Editing a nanobody against a Pseudonocardiaceae sigma subunit

The target is a DNA-directed RNA polymerase specialized sigma subunit from Pseudonocardiaceae, possibly just one domain of it.

Target sequence: MSYTVDVSRADKVWHVHVVEIDRVTQARTLAEVPEMAIDLIYIMTGESDAALDVEVDLPETAAKHLAEARRLRRVESEARSAAATELREAAVELKRQGLSMRDLGDAIGVSHQRASQLTSGRT

Starting nanobody, numbered sequentially along the chain: QVQLVETGGGSVQAGDSLTLSCAASERSISDYILGWYRQVPGKEREPVAALLPVGDVANYADSVEGRFTISRDNAKNTMYLRMSSLKPEDTAVYYCAAVERSRSGTLTTYWGQGTQVTVSS

Co-folded model of the target and the binder:
Amino acid sequence: MSYTVDVSRADKVWHVHVVEIDRVTQARTLAEVPEMAIDLIYIMTGESDAALDVEVDLPETAAKHLAEARRLRRVESEARSAAATELREAAVELKRQGLSMRDLGDAIGVSHQRASQLTSGRT
Amino acid sequence: QVQLVETGGGSVQAGDSLTLSCAASERSISDYILGWYRQVPGKEREPVAALLPVGDVANYADSVEGRFTISRDNAKNTMYLRMSSLKPEDTAVYYCAAVERSRSGTLTTYWGQGTQVTVSS
């Protein structure tokens, strides 16, 4: 039988609620939540191999900040990729115009070794 | 192995109170999941109360919620079941239990011998 385990922060411990039997326990860490829930189910029902679906409730303000941080990390990743693409295109164009790797690097603000790397896959 | 001995059973009238004791020996009860069960002849043994080690969180059967209290005294290596507002349907053999998790994760229950509680109307 599969049990829903709702977990929330309560002062210095994690509050653990096993929904289907409407029983509660506590855990010192999130890592020990499954063991604590299995123990509670065992002593109250006799079932020893319970399957669990653990759901951790974070405070709404923390959950919102975490979601926004994840969104901003995706935007940062996409912008970093786009900037790298534009830099590569600039390097390739300057190489086509005949700039040396030293002059090309100086023009786009990278080392001549980096300029060579940016243009090596386009010819 | 932990060894458990119940005492305090007896015959009482409906509405009375009774406290069961479960003395443990050979091992400390401090790290065990502790519980009380009861059995009426011809029926399966059923959970009455449990005491879980993180924070001593108590859980009760719906039929005894608000009337029974499980507790322990680690210094005396003893757990208790205080039963109040007793009803004839609380008549049963009461067993204390200690549950141990092995290194492999297997749960093992150690039982006492049982003590009779009889509640007359």

All structures and binding effects here come from calculation, not experiment.

The first step, L52S in the binder's CDR2, is predicted to be tolerated. Leucine rests against target T25 and L40, whereas serine hydrogen-bonds to T25. The polar contact may offset the lost packing. The starting design remains the reference.

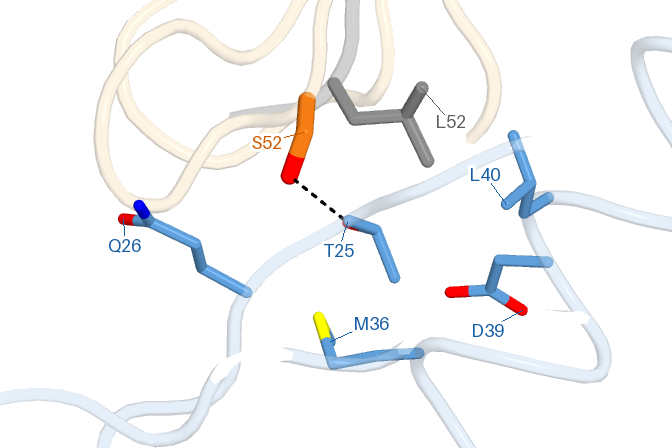
L52S near target T25, M36 and L40, with the old side chain gray, the new one orange and target residues blue. These views use one predicted model apiece and draw its polar contacts as dashes; the text follows the consensus of the predictions, so the two can differ.

R101A, in CDR3, is predicted to be severely damaging. The arginine forms salt bridges with E35 and D39 on a target helix, and with alanine the model finds no reliable binding arrangement. Positive charge beside this acidic patch appears important.

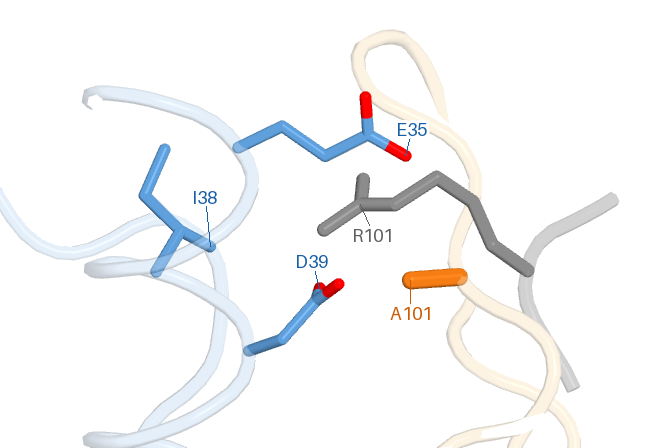
R101A beside target E35, I38 and D39.

The calculation disfavors G35L in CDR1. Glycine only grazes target I43, while leucine lies against it, but the binder's Y37, N59 and V99 lose packing contacts as others form. The added bulk probably shifts an already close fit.

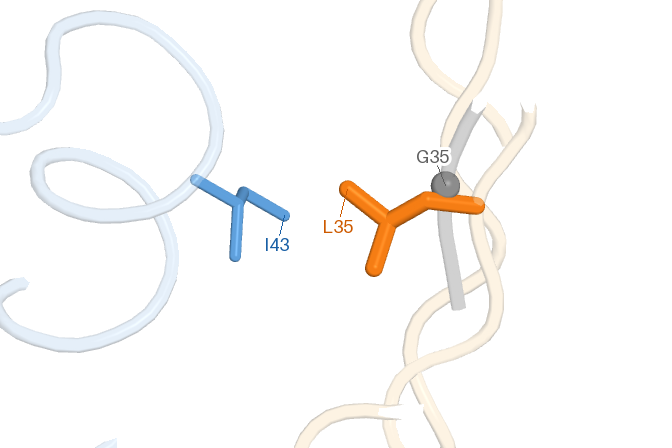
G35L next to target I43.

The next step combines L34V in CDR1 with V99W and R101H in CDR3, and is strongly disfavored. In the reference, L34 skims target I43, V99 meets target Y42, and R101 pairs with the acidic patch. The variant cannot be placed with confidence. Histidine's weaker charge is a plausible cause, but the edits cannot be separated.

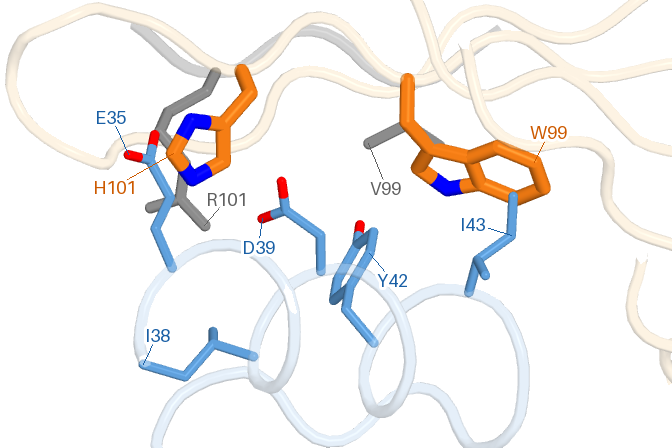
R101H and V99W, laid onto the earlier design's pose, with target E35, D39, Y42 and I43.

V57Y in CDR2 is predicted to be damaging. Both side chains lie along the target strand at V24, T25 and Q26, so the ring reaches no new partner, and the binder's N59 loses contact with target M44. The smaller valine seems to fit better.

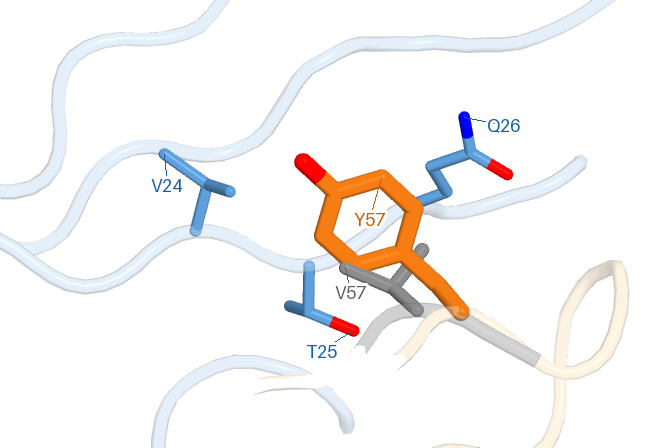
V57Y along target V24, T25 and Q26.

L52I is disfavored by the calculation. Isoleucine keeps the contact with target T25 but loses L40, and the binder's Y37 stops packing against target I43. Serine also gives up L40, but isoleucine offers no hydrogen bond in exchange, which may explain the difference.

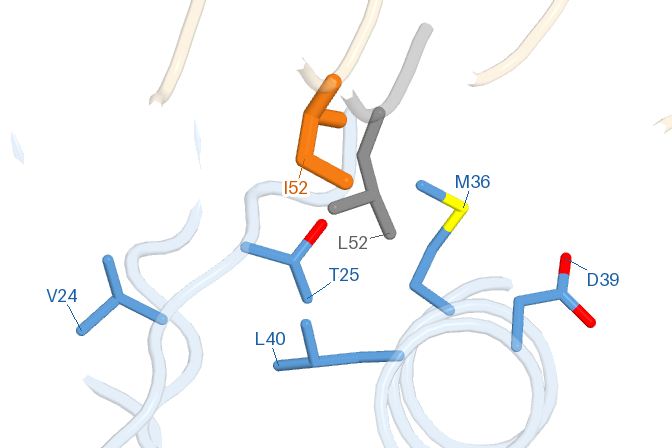
L52I among target T25, M36 and L40.

For V54E in CDR2, the prediction is heavy damage. Valine nestles against target Q26, A27 and R28, while the glutamate variant yields no trustworthy complex. A negative charge may be unwelcome so near target E32, despite the neighboring arginine.

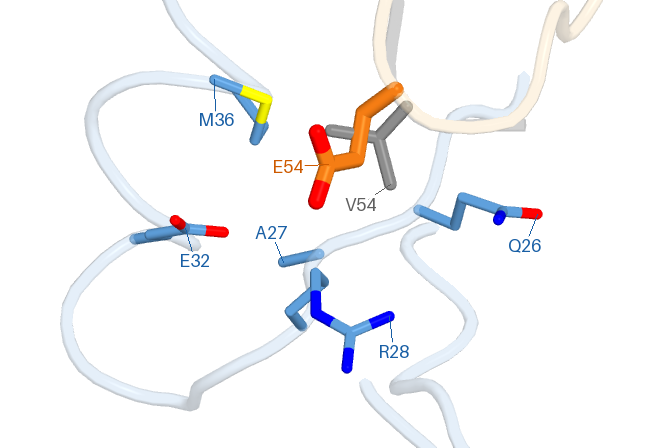
V54E near target Q26, A27, R28 and E32.

V54S is also predicted to be damaging, though less so. Serine trades valine's three packing partners for a hydrogen bond to the backbone of target Q26. Together, the two edits suggest that this spot prefers a nonpolar side chain.

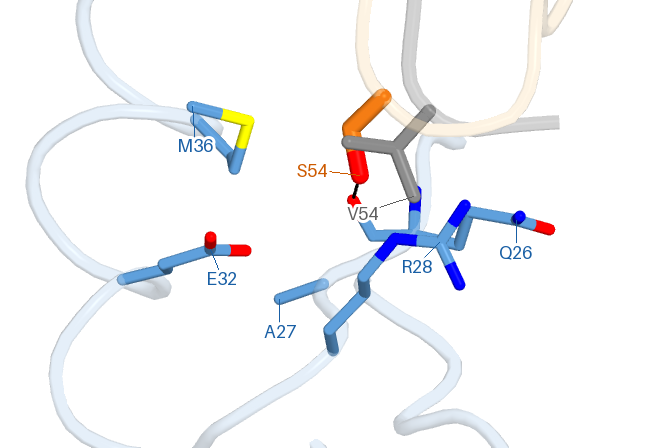
V54S near target Q26, A27 and R28.

L107R in CDR3 is predicted to be advantageous. Leucine contacts only target Y42. Arginine keeps that contact, adds I38, forms salt bridges with E35 and D39, and hydrogen-bonds to Y42 through its backbone. Its long stem and charged tip seem well suited to a helix that is both hydrophobic and acidic. This design becomes the reference.

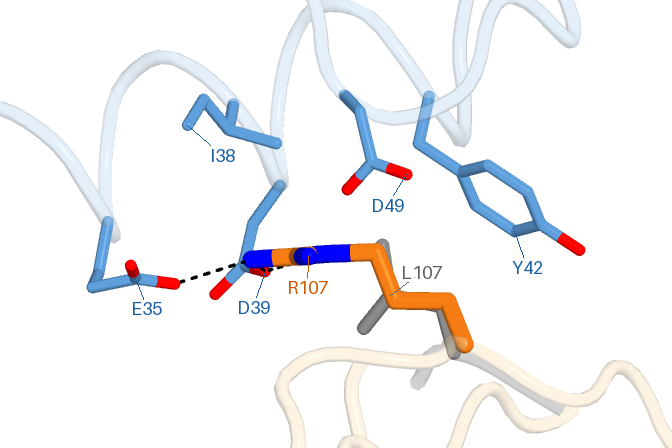
L107R with target E35, I38, D39 and Y42.

The calculation strongly disfavors N59Y in CDR2. Asparagine sits against target R23 and M44 and hydrogen-bonds to the backbone of V24. With tyrosine, no dependable complex emerges, perhaps because the ring cannot fit between strand and helix or reproduce that bond.

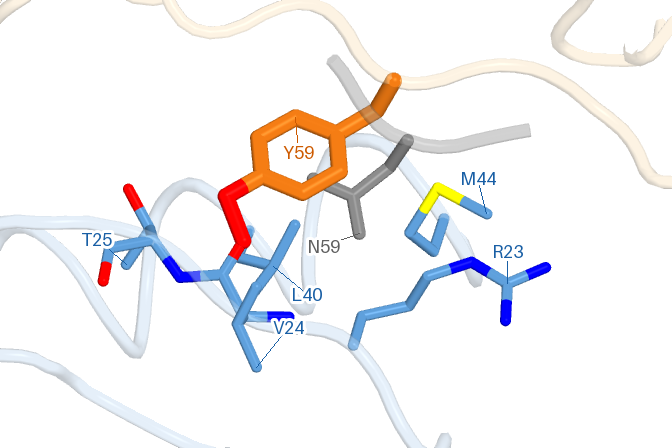
N59Y among target R23, V24 and M44.

I33K in CDR1 is favored by the calculation. Isoleucine touches target D39 and I43, whereas lysine lies against M36 and D39 and forms salt bridges with E35 and D39. The binder's R101 and R107 give up their bridges to E35, but its A50, M36-facing L52 and N59 each gain a hydrophobic partner. Lysine may serve the acidic patch while letting CDR2 settle closer. The reference now carries I33K and L107R.

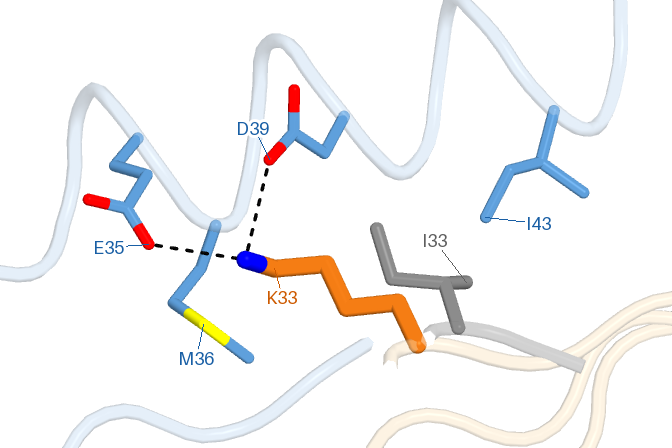
I33K beside target E35, M36, D39 and I43.

Making D31T and K33T in CDR1 together with R107L is predicted to be damaging. Binder position 31 has no lasting target contact either way. T33 touches target I43 but loses lysine's salt bridges. R107, which in this reference bridges to target D39 and D49 and hydrogen-bonds to S48, becomes a leucine touching only Y42. Removing two positive charges is the likely cost, though each edit's share is unknown.

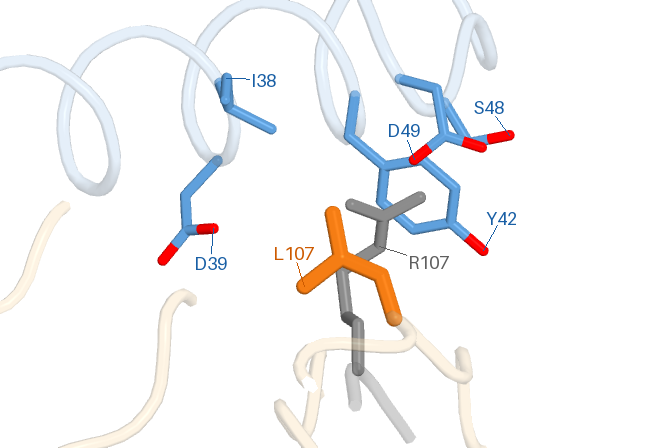
R107L near target D39, Y42, S48 and D49.

T109D in CDR3 is predicted to be tolerated, with little net change. Aspartate keeps threonine's hydrogen bond to target Y42 and adds packing against it, while the binder's R107 loses its bridges to target D39 and D49. Gains and losses may cancel, and the reference stays as it is.

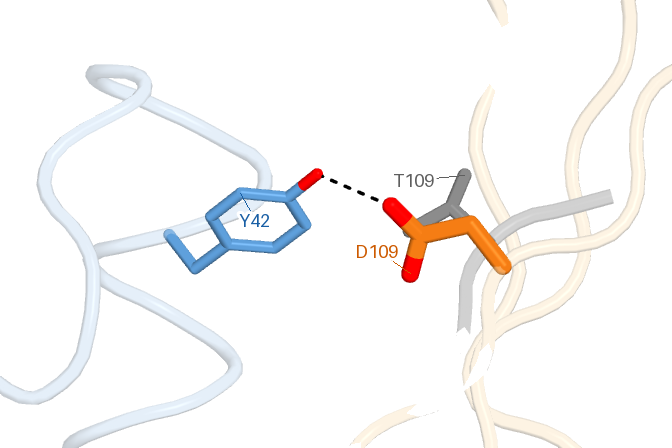
T109D next to target Y42.

R107N comes out as strongly disfavored. Asparagine still touches target Y42 but loses the salt bridges and the hydrogen bond to S48, and the binder's Y37 and A50 lose packing against the helix. A short, neutral side chain apparently cannot span this site.

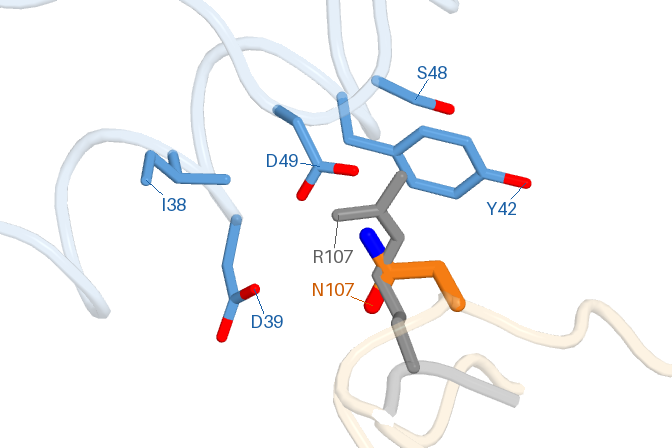
R107N near target D39, Y42, S48 and D49.

The combination of S28T in CDR1, L52M and T109D is predicted to be advantageous. Binder position 28 makes no consistent target contact before or after. Methionine keeps leucine's current partners, target M36 and L40, and also reaches T25. D109 again bonds to and rests against target Y42, with the same loss of R107's salt bridges. Since T109D alone is neutral, methionine's flexible reach is an appealing explanation, but this step does not isolate it. All three edits enter the reference.

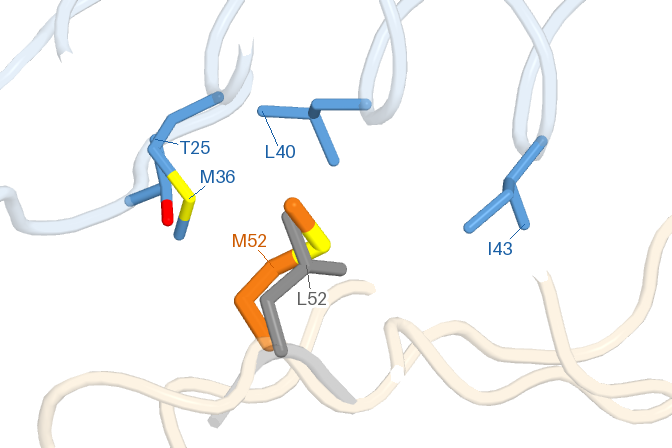
L52M among target T25, M36 and L40.

G35N, N59T and R107K together are predicted to be severely damaging. In the reference, the binder's G35 brushes target I43, N59 bonds to the V24 backbone amid R23, L40 and M44, and R107 contacts Y42 and S48. The model cannot settle on a complex for the variant. Other edits at all three positions have been costly, so no single one can be blamed.

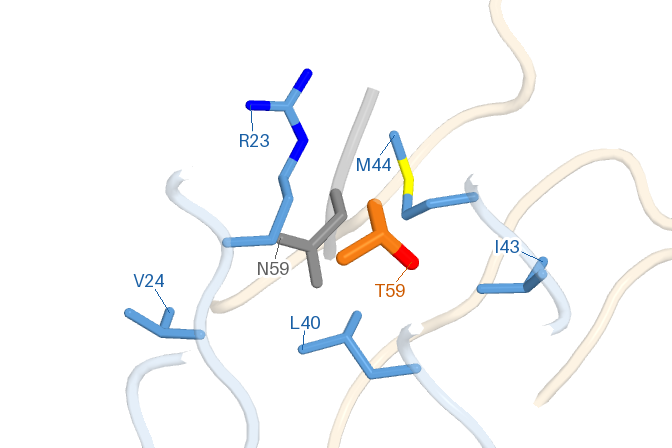
N59T among target R23, V24, L40 and M44.

R107S is disfavored by the calculation. Arginine lies against target Y42 and hydrogen-bonds to S48, while serine loses both and merely grazes D39. R107 has no salt bridge in this reference, so its reach probably matters as well as its charge.

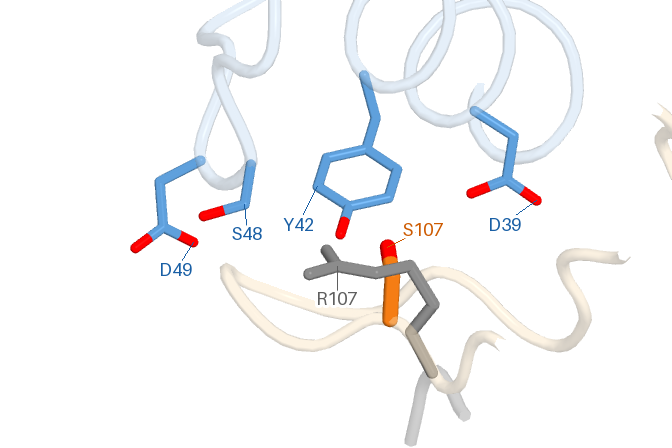
R107S near target D39, Y42 and S48.

N59Y, made on the current reference, is again predicted to be severely damaging. Asparagine's backbone hydrogen bond and its contacts with target R23, L40 and M44 give way to a complex too uncertain to interpret. The intervening edits do not appear to make room for tyrosine.

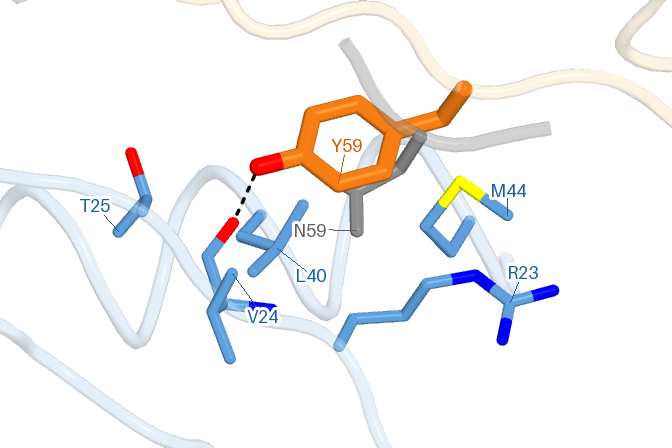
N59Y with target R23, V24, L40 and M44.

The best design carries S28T, I33K, L52M, L107R and T109D. It is strongly favored over the start by the calculation, and its interface is predicted with confidence.

Final sequence: QVQLVETGGGSVQAGDSLTLSCAASERTISDYKLGWYRQVPGKEREPVAALMPVGDVANYADSVEGRFTISRDNAKNTMYLRMSSLKPEDTAVYYCAAVERSRSGTRTDYWGQGTQVTVSS

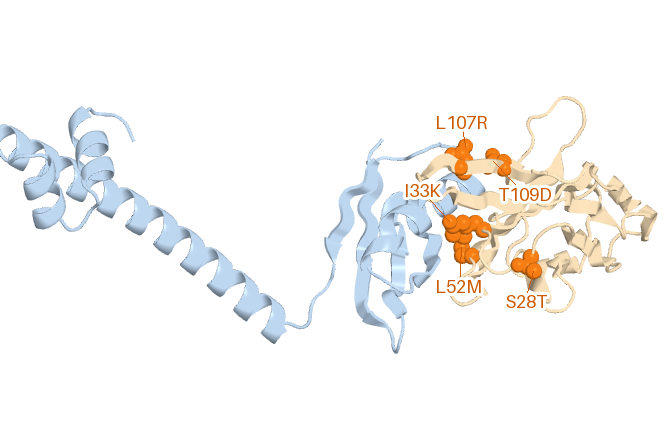
The final complex, with the target pale blue, the binder pale orange and side chains that differ from the start as orange spheres.

The predictions favor a binder that meets the target's acidic E35, D39 and D49 with long, positive side chains, here K33 and R101. Arginine is also preferred at binder position 107, where it reaches target Y42 and S48. The binder's V99 and D109 contact Y42 too, with either threonine or aspartate supplying the hydrogen bond from position 109.

Along the target strand from R23 to A27, the calculation favors compact valines at binder positions 54 and 57, and asparagine at 59 to bond with the target's V24 backbone. Methionine at 52 spans target T25, M36 and L40 in the best design. The binder's Y37, P47 and A50 cover target I43 and M44, with G35 leaving room beside them.

The changes to avoid, by these predictions, are extra bulk at binder positions 35, 57 and 59, isoleucine at 52, acidic or small polar residues at 54, and short, neutral replacements for the arginines at 101 and 107.